# An antibody Fv against a Jeotgalicoccus DUF1027 protein

The binder covers a patch of strands, adjoining loops and a helical face on the DUF1027 domain-containing protein from Jeotgalicoccus. All structures and changes in binding here are computed, and none has been checked by experiment.

Target sequence: MITIDHMNFELVENYRDAFDEKVFIEKYSELLNKYDYIVGDVGYEKLRLAGFYKNSKRKVEPDKRVNAIEEYLNEYCNFGCAYFILRKVSKQELKEQAEKSVPEPTEEVNEEAGS

Starting Fv: VH: EVKLEESGGGLVQPGGSMKLSCAASGFELSLVSVDWVRQSPEKGLEWVAEILPKVQNYAIHYAESVKGRFTVSRDDSKSSVYLQMNSLRAEDTGIYYCSGFSYSYWGQGTLVTVSA VL: QVVLTQSPGIMSASPGEKVTITCSASSSISYVYWFQQKPGTSPKLWIYSTSSLKSGVPARFRGSGSGTSYSLTISRMEAEDAATYYCQQQGYDSITFGGGTKLEIK

The predicted pose of the binder on its target:
């Protein structure tokens, strides 16, 4: 899970180990907040980011839908170049994950390490 | 919720055939590489095959130990990946997993037993 | 084919001990992934790209290495860390796993 600007993303694809979280955070722009997916390619040592919507999203440009990612990568990412795809994780999915991961507090706070 | 679920395992005699399915839900399978990985007590985890997403022209790669005997396919419209296993040997026995999202998600596995 | 050799095969550690598991490659590789597996469950991605912790992995875990020598380190062993750990390398068209290291709690 990658968190930026109160949003959460997860790696869907990490072709040739393209994803570097520090570089992604440095390149991230608030203009990407609206998209459902983020595609990054590592062309000539520079990360580029592009946003895409779910195929089902109404009233968006066809070249900004998920099914346009192939054409985008063929045009901007030389054949075989490293790329990654992130998807935005919904608030509902985060809620479900949080419910599964709540640990019980330990009652063993009194078991101090001897100093 | 992202889920992967394997099915189709069971008991088969040496030289037999079996087809495994990996059903995907909660995500766009067409974006995702899927790997088949098997596990046995003798060998631990062993990569079997991968099928790349549409953007990579559905390229397929196999481990040498299964090349020529196993075939991977995918049907993105059914959100499924398949592993056709032919000419099965005792050494193919194990739990078979499908995995996606660069190994972030795994199914629960399906047991394949190749025994006389 | 790149062969990954993990060491040790089995080890025990007491709570609070430092644990180091090694993964040696037969030829130079660019990175490794690490997986944790507990009995009766599927493997879990634990560390990717050599040193990046998967979300939810405790900060006491660390991955490091380069070339042919990689390691997973636990700064202070906890009971929940008892599991089998596998390293993995990813080549252009071939992927291999190490033989695993079974880590037990004392």
């Amino acid at each position: 899970m990658i968190t930026i600007d109160h949003m959460n993303f997860e790696l869907v694809e990490n072709y040739r180990d393209a994803f570097d979280e520090k570089v992604f955070i440095e390149k991230y722009s608030e203009l990407l907040n609206k998209y459902d997916y983020i595609v990054g390619d590592v062309g000539y040592e520079k990360l580029r980011l592009a946003g895409f919507y779910k195929n089902s999203k109404r009233k968006v440009e066809p070249d900004k839908r998920v099914n346009a990612i192939e054409e985008y990568l063929n045009e901007y990412c030389n054949f075989g170049c490293a790329y990654f795809i992130l998807r935005k994780v919904s608030k509902q999915e985060l809620k479900e994950q949080a419910e599964k991961s709540v640990p019980e507090p330990t009652e063993e706070v009194n078991e101090e390490a001897g100093s | 919720e992202v889920k992967l679920e394997e099915s189709g395992g069971g008991l088969v005699q040496p030289g037999g055939s079996m087809k495994l399915s990996c059903a995907a839900s909660g995500f766009e399978l067409s974006l995702v590489s899927v790997d088949w990985v098997r596990q046995s007590p003798e060998k631990g985890l062993e990569w079997v095959a991968e099928i790349l997403p549409k953007v990579q022209n559905y390229a397929i790669h196999y481990a040498e130990s299964v090349k020529g005997r196993f075939t991977v396919s995918r049907d993105d419209s059914k959100s499924s990946v398949y592993l056709q296993m032919n000419s099965l040997r005792a050494e193919d026995t194990g739990i078979y997993y499908c995995s996606g999202f660069s190994y972030s998600y795994w199914g629960q596995g399906t047991l394949v037993t190749v025994s006389a | 084919q790149v062969v990954l050799t993990q060491s040790p095969g089995i080890m025990s550690a007491s709570p609070g001990e430092k644990v180091t598991i090694t993964c040696s490659a037969s030829s130079s590789i660019s990175y490794v992934y690490w997986f944790q597996q507990k009995p009766g469950t599927s493997p879990k991605l634990w560390i990717y790209s050599t040193s990046s912790l998967k979300s939810g992995v405790p900060a006491r875990f660390r991955g490091s290495g380069s070339g042919t020598s990689y390691s997973l380190t636990i700064s202070r062993m906890e009971a929940e860390d008892a599991a089998t750990y596998y390293c993995q390398q990813q080549g252009y068209d071939s992927i291999t796993f190490g033989g695993g290291t079974k880590l037990e709690i004392k």

The prefixes H: and L: mark the binder's heavy and light chains, and residues without a prefix belong to the target. Numbering is sequential along each chain and follows no antibody scheme. Each round mutates the parent sequence, meaning the best design so far, and is judged against it.

## The Asp17 loop and the neighbouring strands

Q: Round 1 makes L:Y31A, removing a CDR-L1 ring that rests against Asp17. Could this boost binding to the target?

A: No, predicted binding drops sharply, and the parent sequence stays. The variant cannot be placed reliably on the target. Alanine is presumably too short to replace the ring's contact with the loop.

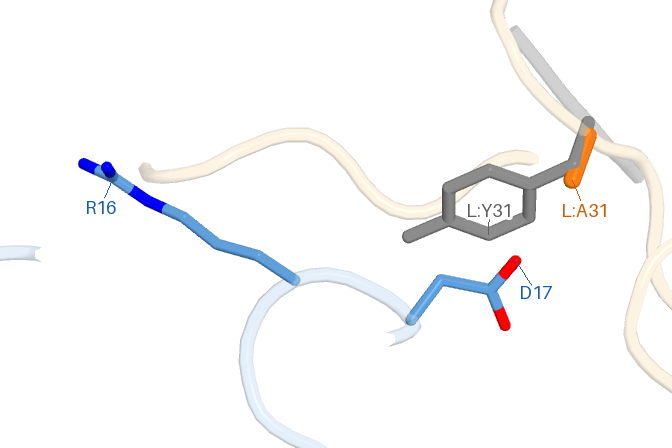
L:Y31A is overlaid on the parent's pose near Arg16 and Asp17, with the old side chain gray, the new one orange and target residues blue. These views use one predicted model apiece and draw its polar contacts as dashes; only those that persist from model to model count as bonds in the text.

Q: Round 2 makes H:P53Y in CDR-H2, where the proline only grazes Glu13 and Tyr83. Does this weaken the interaction?

A: Yes, the predicted interaction weakens, so the proline stays. The tyrosine does lie against Tyr83 and Ile85, so the contacts do not explain the loss. Proline restricts the backbone, and its effect on loop shape may matter more than added packing.

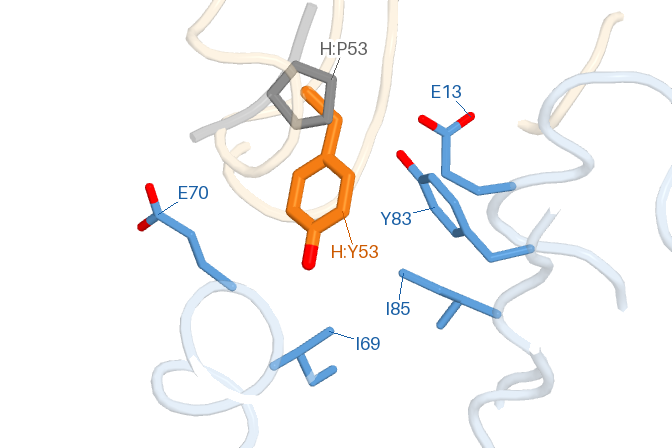
H:P53Y is shown with Glu13, Ile69, Glu70, Tyr83 and Ile85.

Q: Round 3 pairs H:L52R with H:Y105W. H:Leu52 in CDR-H2 brushes Tyr15, while H:Tyr105 in CDR-H3 leans on Glu10 and hydrogen-bonds to it. How does the pair compare with the parent sequence?

A: It is predicted to underperform by a wide margin and is dropped. No dependable binding mode emerges. Arginine may bring charge into a cramped spot, and tryptophan lacks the tyrosine's hydroxyl, but the two effects cannot be separated.

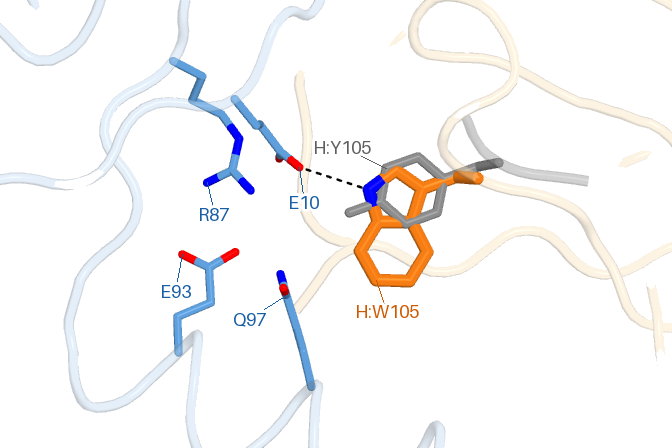
H:Y105W is shown with Glu10, Arg87, Glu93 and Gln97.

Q: Round 4 combines H:S33N and L:Y33A. H:Ser33 in CDR-H1 hydrogen-bonds to Glu13 through both backbone and side chain, and L:Tyr33 in CDR-L1 hydrogen-bonds to Asn14. Do these mutations damage binding?

A: They do; predicted binding suffers badly, and neither is kept. The modelled complex is too uncertain to give contacts. Both mutations replace a hydrogen-bonding hydroxyl, so either could be responsible.

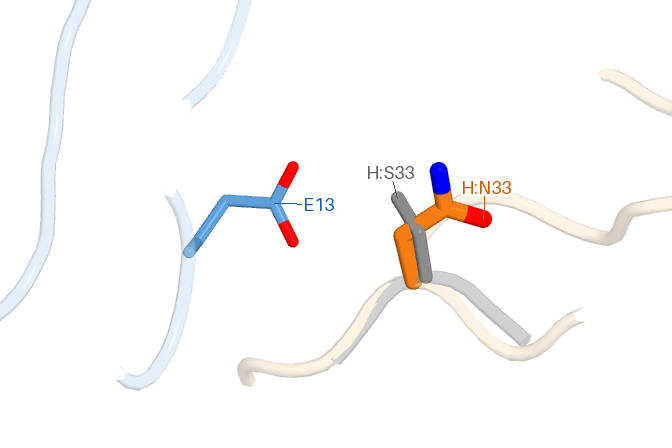
H:S33N is shown beside Glu13.

Q: Round 5 makes H:S33D, at the serine bonded to Glu13, and L:Y92H, at a CDR-L3 ring lying against Arg16. Could these raise affinity?

A: No, the computed affinity falls steeply, and both are discarded. The Fv finds no convincing position. Aspartate might repel the acidic Glu13, and histidine may be a poorer aromatic partner for Arg16, though neither is tested alone.

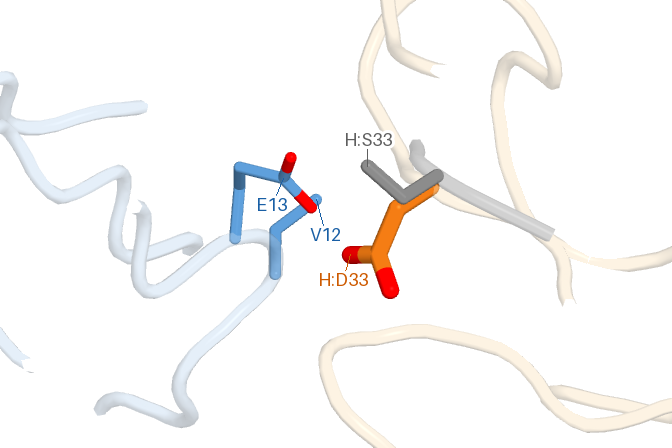
H:S33D is overlaid on the parent's pose near Val12 and Glu13.

Q: Round 6 joins H:P53Y, at the proline skimming Glu13 and Tyr83, with L:Y31K, at the tyrosine resting on Asp17. Does the combination weaken the interaction?

A: Yes, the computed interaction is far weaker, and the parent sequence stands. No trustworthy pose results. Lysine might seem a natural partner for Asp17, yet it fails to rescue H:P53Y. The loss exceeds that of round 2, suggesting that replacing the light-chain ring adds its own cost.

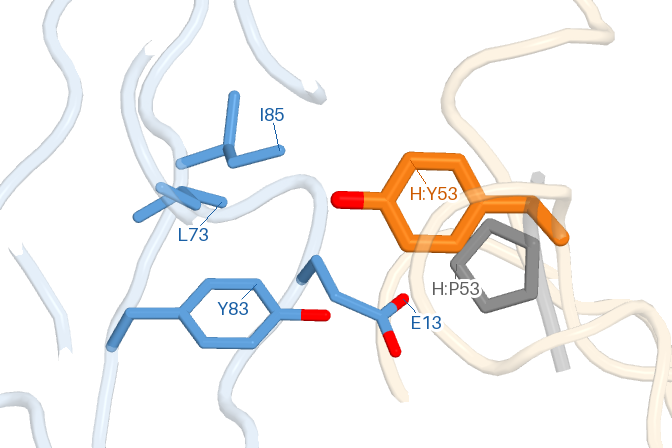
H:P53Y is shown with Glu13, Leu73, Tyr83 and Ile85.

Q: Round 7 makes L:Y48N and L:Y92G. The framework residue L:Tyr48 lightly touches Leu11, Phe19 and Glu21, while L:Tyr92 lies against Arg16. How does this variant fare against the parent sequence?

A: It is expected to do much worse and is set aside. Its placement on the target is unresolved. Removing both rings may cost packing at Arg16 and support within the Fv, and glycine could also loosen CDR-L3.

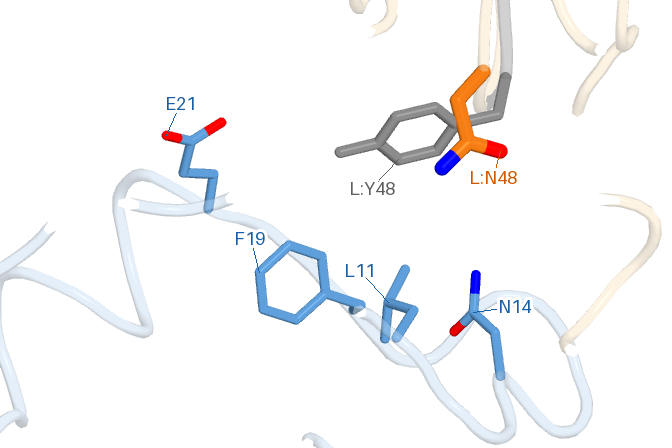
L:Y48N is overlaid on the parent's pose near Leu11, Asn14, Phe19 and Glu21.

## The target's N-terminus

Q: Round 8 pairs H:V32A with L:S55H. H:Val32 in CDR-H1 just reaches Val12 and Glu13, and L:Ser55 in CDR-L2 sits against Met1. Does the pair harm binding?

A: It does; modelled binding suffers, and neither mutation carries forward. Alanine keeps the same faint contacts and histidine still meets Met1, so the contacts offer no explanation.

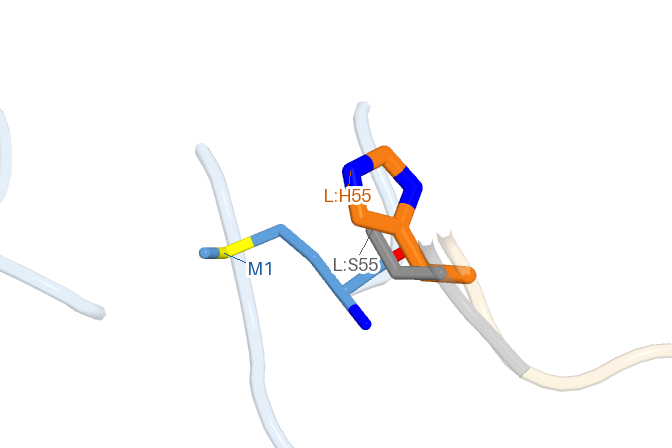
L:S55H is shown beside Met1.

Q: Round 9 makes L:S55R alone, again replacing the serine next to Met1. Could this boost binding?

A: No, binding is predicted to decline, so serine stays. Arginine also rests on Met1, leaving the cause unclear. Together with round 8, this suggests that a larger polar side chain has little to gain here.

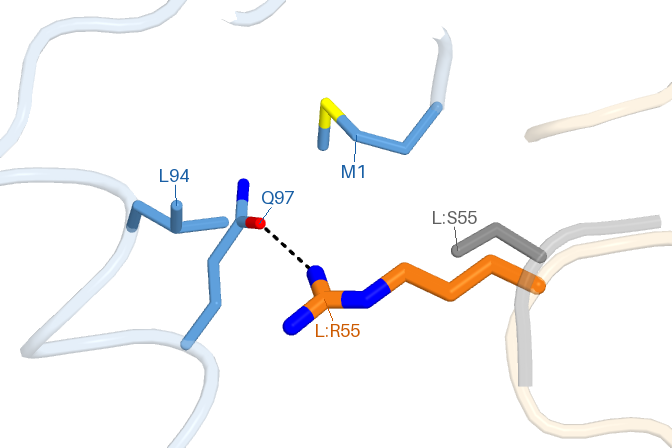
L:S55R is shown with Met1, Leu94 and Gln97.

## The helical face and the Glu13 to Asp17 segment

Q: Round 10 combines H:V55Y with H:Y105W. H:Val55 in CDR-H2 nestles among Glu70, Leu73 and Tyr83, and H:Tyr105 hydrogen-bonds to Glu10. Does this weaken the interaction?

A: Yes, it is predicted to weaken greatly, and both mutations are dropped. The complex has no reliable geometry. Tyrosine may be too bulky against the helix, but H:Y105W also features in the large loss of round 3 and could be the cause.

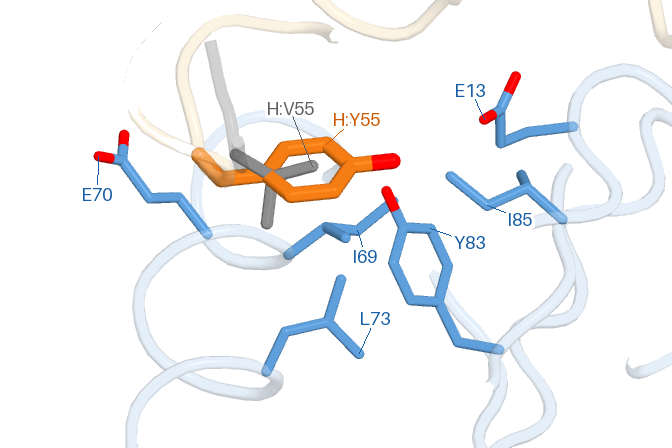
H:V55Y is shown with Glu13, Ile69, Glu70, Leu73, Tyr83 and Ile85.

Q: Round 11 makes L:Y33F, at the tyrosine that hydrogen-bonds to Asn14. How does it compare with the parent sequence?

A: It is predicted to underperform severely, so tyrosine is retained. The model cannot settle on a bound arrangement. Because phenylalanine keeps the ring and lacks only the hydroxyl, that group's hydrogen bonding appears to be what this polar patch needs.

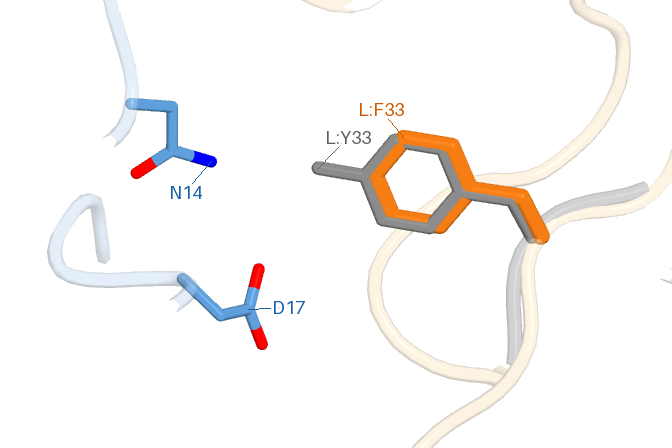
L:Y33F is shown with Asn14 and Asp17.

Q: Round 12 makes H:S33V and H:Q56R. H:Ser33 hydrogen-bonds to Glu13, and H:Gln56 in CDR-H2 lies against Tyr15 and Tyr83. Do these mutations damage binding?

A: They don't; predicted binding improves, and this variant becomes the parent sequence. H:Val33 keeps the backbone bond to Glu13 and trades the side-chain bond for packing against Glu13 and Tyr15. H:Arg56 lies along Leu73 and Tyr83 and hydrogen-bonds to the Cys77 backbone. Valine plausibly suits the aromatic surface, while arginine has the reach to donate a bond to the loop.

The pose also shifts. H:Glu50 gains a salt bridge with Arg16, H:Val55 meets Ile69, and H:Ser102 hydrogen-bonds to Glu13. Lost are the H:Glu1 salt bridge with Lys100, the H:Tyr105 bond to Glu10 and the L:Ser55 contact with Met1. Neither mutation can be credited alone.

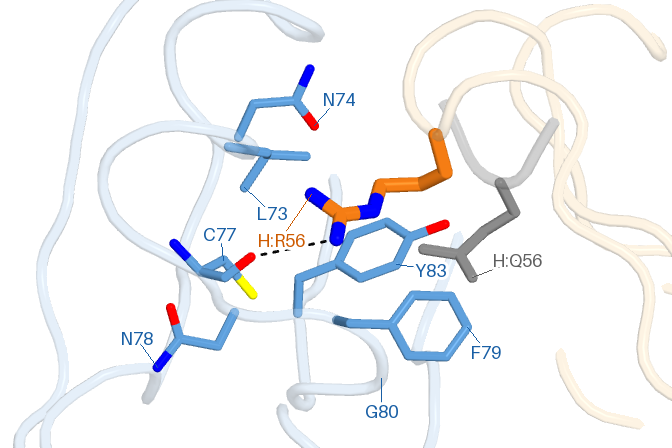
H:Q56R is shown with Leu73, Asn74, Cys77 through Gly80, and Tyr83.

Q: Round 13 makes L:G91D in CDR-L3, where the glycine's backbone now hydrogen-bonds to Arg16. Could this raise affinity?

A: No, predicted affinity falls drastically, and glycine stays. Despite its opposite charge, aspartate forms no lasting contact with Arg16 or any other target residue, and the backbone bond from L:Tyr92 to Arg16 also disappears. The loop may need glycine's small size or backbone freedom to fit around the arginine.

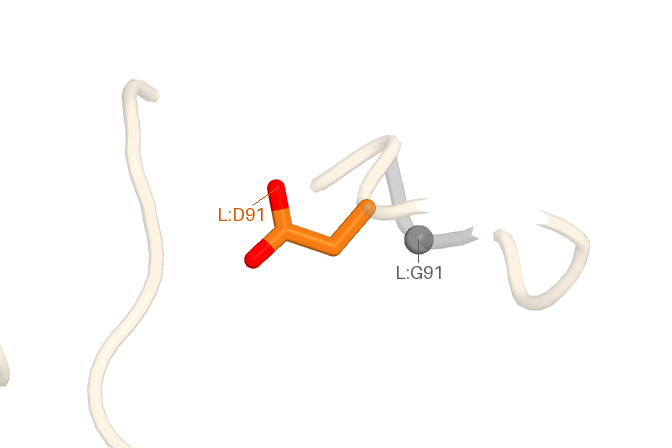
L:G91D is shown with the parent binder overlaid on the variant's pose and no target residue drawn.

Q: Round 14 pairs L:Y31W with L:Y33F. L:Tyr31 now lies against Arg16 and Asp17 and hydrogen-bonds to the Arg16 backbone, while L:Tyr33 touches Asp17 and hydrogen-bonds to it. Does the pair weaken the interaction?

A: Yes, the modelled interaction weakens dramatically, and both tyrosines remain. The new rings preserve the packing but lose the hydrogen bonds. As in round 11, aromatic bulk seems insufficient without the hydroxyl, although tryptophan's share of the loss is unknown.

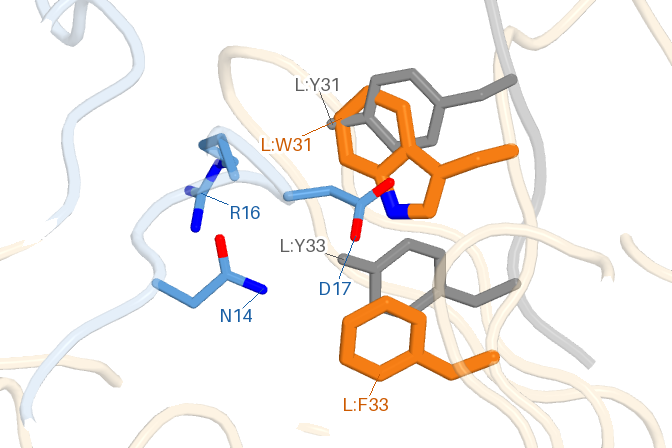
L:Y31W and L:Y33F are shown with Asn14, Arg16 and Asp17.

## Around Glu70, Cys77 and Val12

Q: Round 15 makes H:V55I and L:I95V. H:Val55 rests on Ile69 and Glu70, and L:Ile95 in CDR-L3 sits against Arg16. How does this variant measure up to the parent sequence?

A: It is expected to outperform the parent, and both mutations carry forward. H:Ile55 has the same partners as the valine, L:Val95 only grazes Arg16, and the L:Tyr92 backbone bond to Arg16 is lost. These contacts do not account for the gain. Isoleucine may fill the space against the helix more snugly, but either mutation could be responsible.

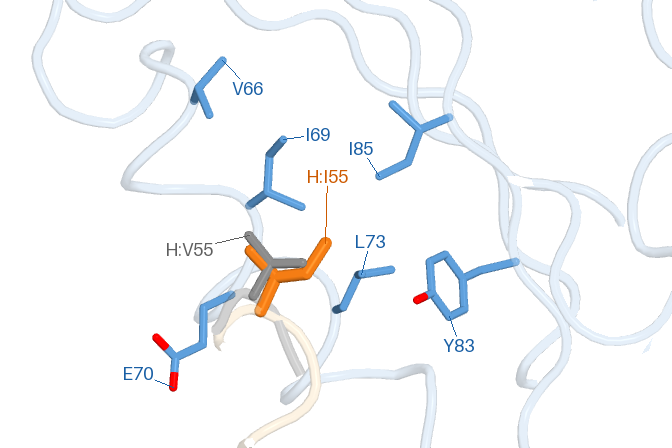
H:V55I is shown with Val66, Ile69, Glu70, Leu73, Tyr83 and Ile85.

Q: Round 16 makes H:R56K and H:N57D in CDR-H2. H:Arg56 contacts Leu73, Cys77 and Tyr83 and bonds to the Cys77 backbone, while H:Asn57 skims Glu70 and Asn74. Does this damage binding?

A: It does; binding is expected to suffer heavily, and neither mutation is kept. No credible pose is found. Lysine keeps the charge but lacks arginine's flat, hydrogen-bonding guanidinium group, and aspartate may repel Glu70. Either could explain the loss.

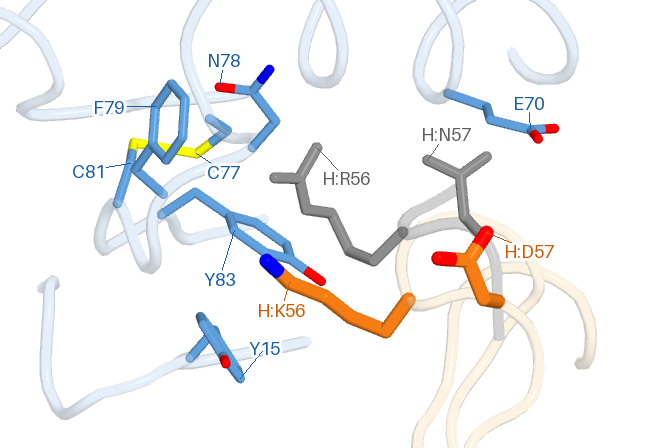
H:R56K and H:N57D are shown with Tyr15, Glu70, Cys77 through Phe79, Cys81 and Tyr83.

Q: Round 17 makes H:F101S in CDR-H3, replacing a ring that leans on Val12. Could this boost binding?

A: Yes, it is predicted to boost binding, and the mutation is kept. H:Ser101 hydrogen-bonds to the Val12 backbone. Next door, H:Ser102 gains a backbone bond to Glu13 and gives up its packing against Asn14. A small polar residue probably lets the loop reach bonding groups on the strand that the ring cannot use.

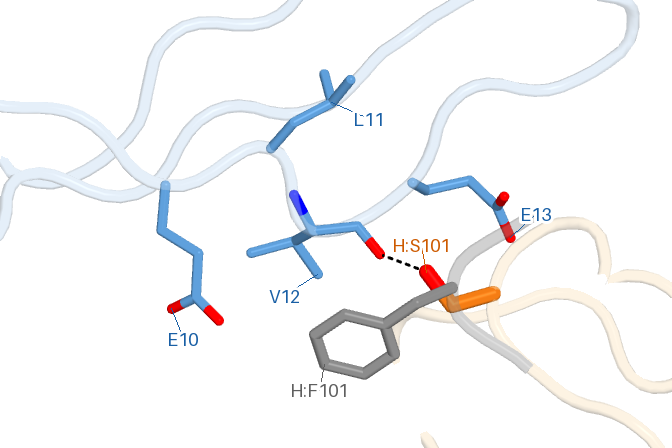
H:F101S is shown with Glu10, Leu11, Val12 and Glu13.

## The whole interface

The best design comes from round 17 and carries H:S33V, H:V55I, H:Q56R, H:F101S and L:I95V. It is predicted to bind far better than the starting Fv, and its interface is modelled with confidence.

Final Fv: VH: EVKLEESGGGLVQPGGSMKLSCAASGFELSLVVVDWVRQSPEKGLEWVAEILPKIRNYAIHYAESVKGRFTVSRDDSKSSVYLQMNSLRAEDTGIYYCSGSSYSYWGQGTLVTVSA VL: QVVLTQSPGIMSASPGEKVTITCSASSSISYVYWFQQKPGTSPKLWIYSTSSLKSGVPARFRGSGSGTSYSLTISRMEAEDAATYYCQQQGYDSVTFGGGTKLEIK

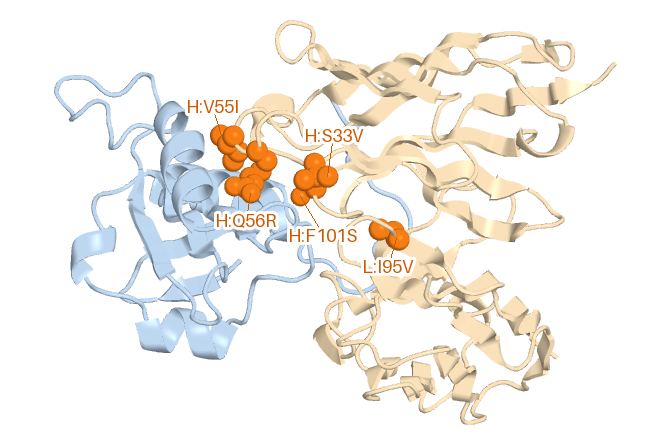
The final complex shows the target in pale blue and the binder in pale orange, with side chains that differ from the start as orange spheres.

Along the strand from Val12 to Tyr15, the predictions favor compact residues that allow backbone hydrogen bonds: H:Val33, H:Ser101 and H:Ser102. At the Arg16 and Asp17 loop, they favor L:Tyr31 and L:Tyr33 with ring and hydroxyl intact, and L:Gly91 with no side chain. L:Ser49 adds a hydrogen bond to Asp17, while the acidic H:Glu50 bonds to Tyr15 and pairs with Arg16.

Against the helix, the favored design places a branched aliphatic residue, H:Ile55, on Ile69 and Glu70, with H:Lys54 forming a salt bridge to Glu70. The loop beyond is held largely through its backbone. The long H:Arg56 bonds to Cys77 and Asn78, and L:Tyr92 bonds to Phe79 while resting on Phe79 and Gly80.

The predictions argue against replacing the CDR-L1 tyrosines, exchanging H:Pro53 for a bulky ring, putting an acid at L:Gly91 or enlarging L:Ser55. Acids facing Glu13 or Glu70 and tryptophan in place of H:Tyr105 are also suspect, though tested only alongside other mutations. Overall, the predictions favor close fit and well-placed hydrogen bonds over added bulk or a merely nearby opposite charge.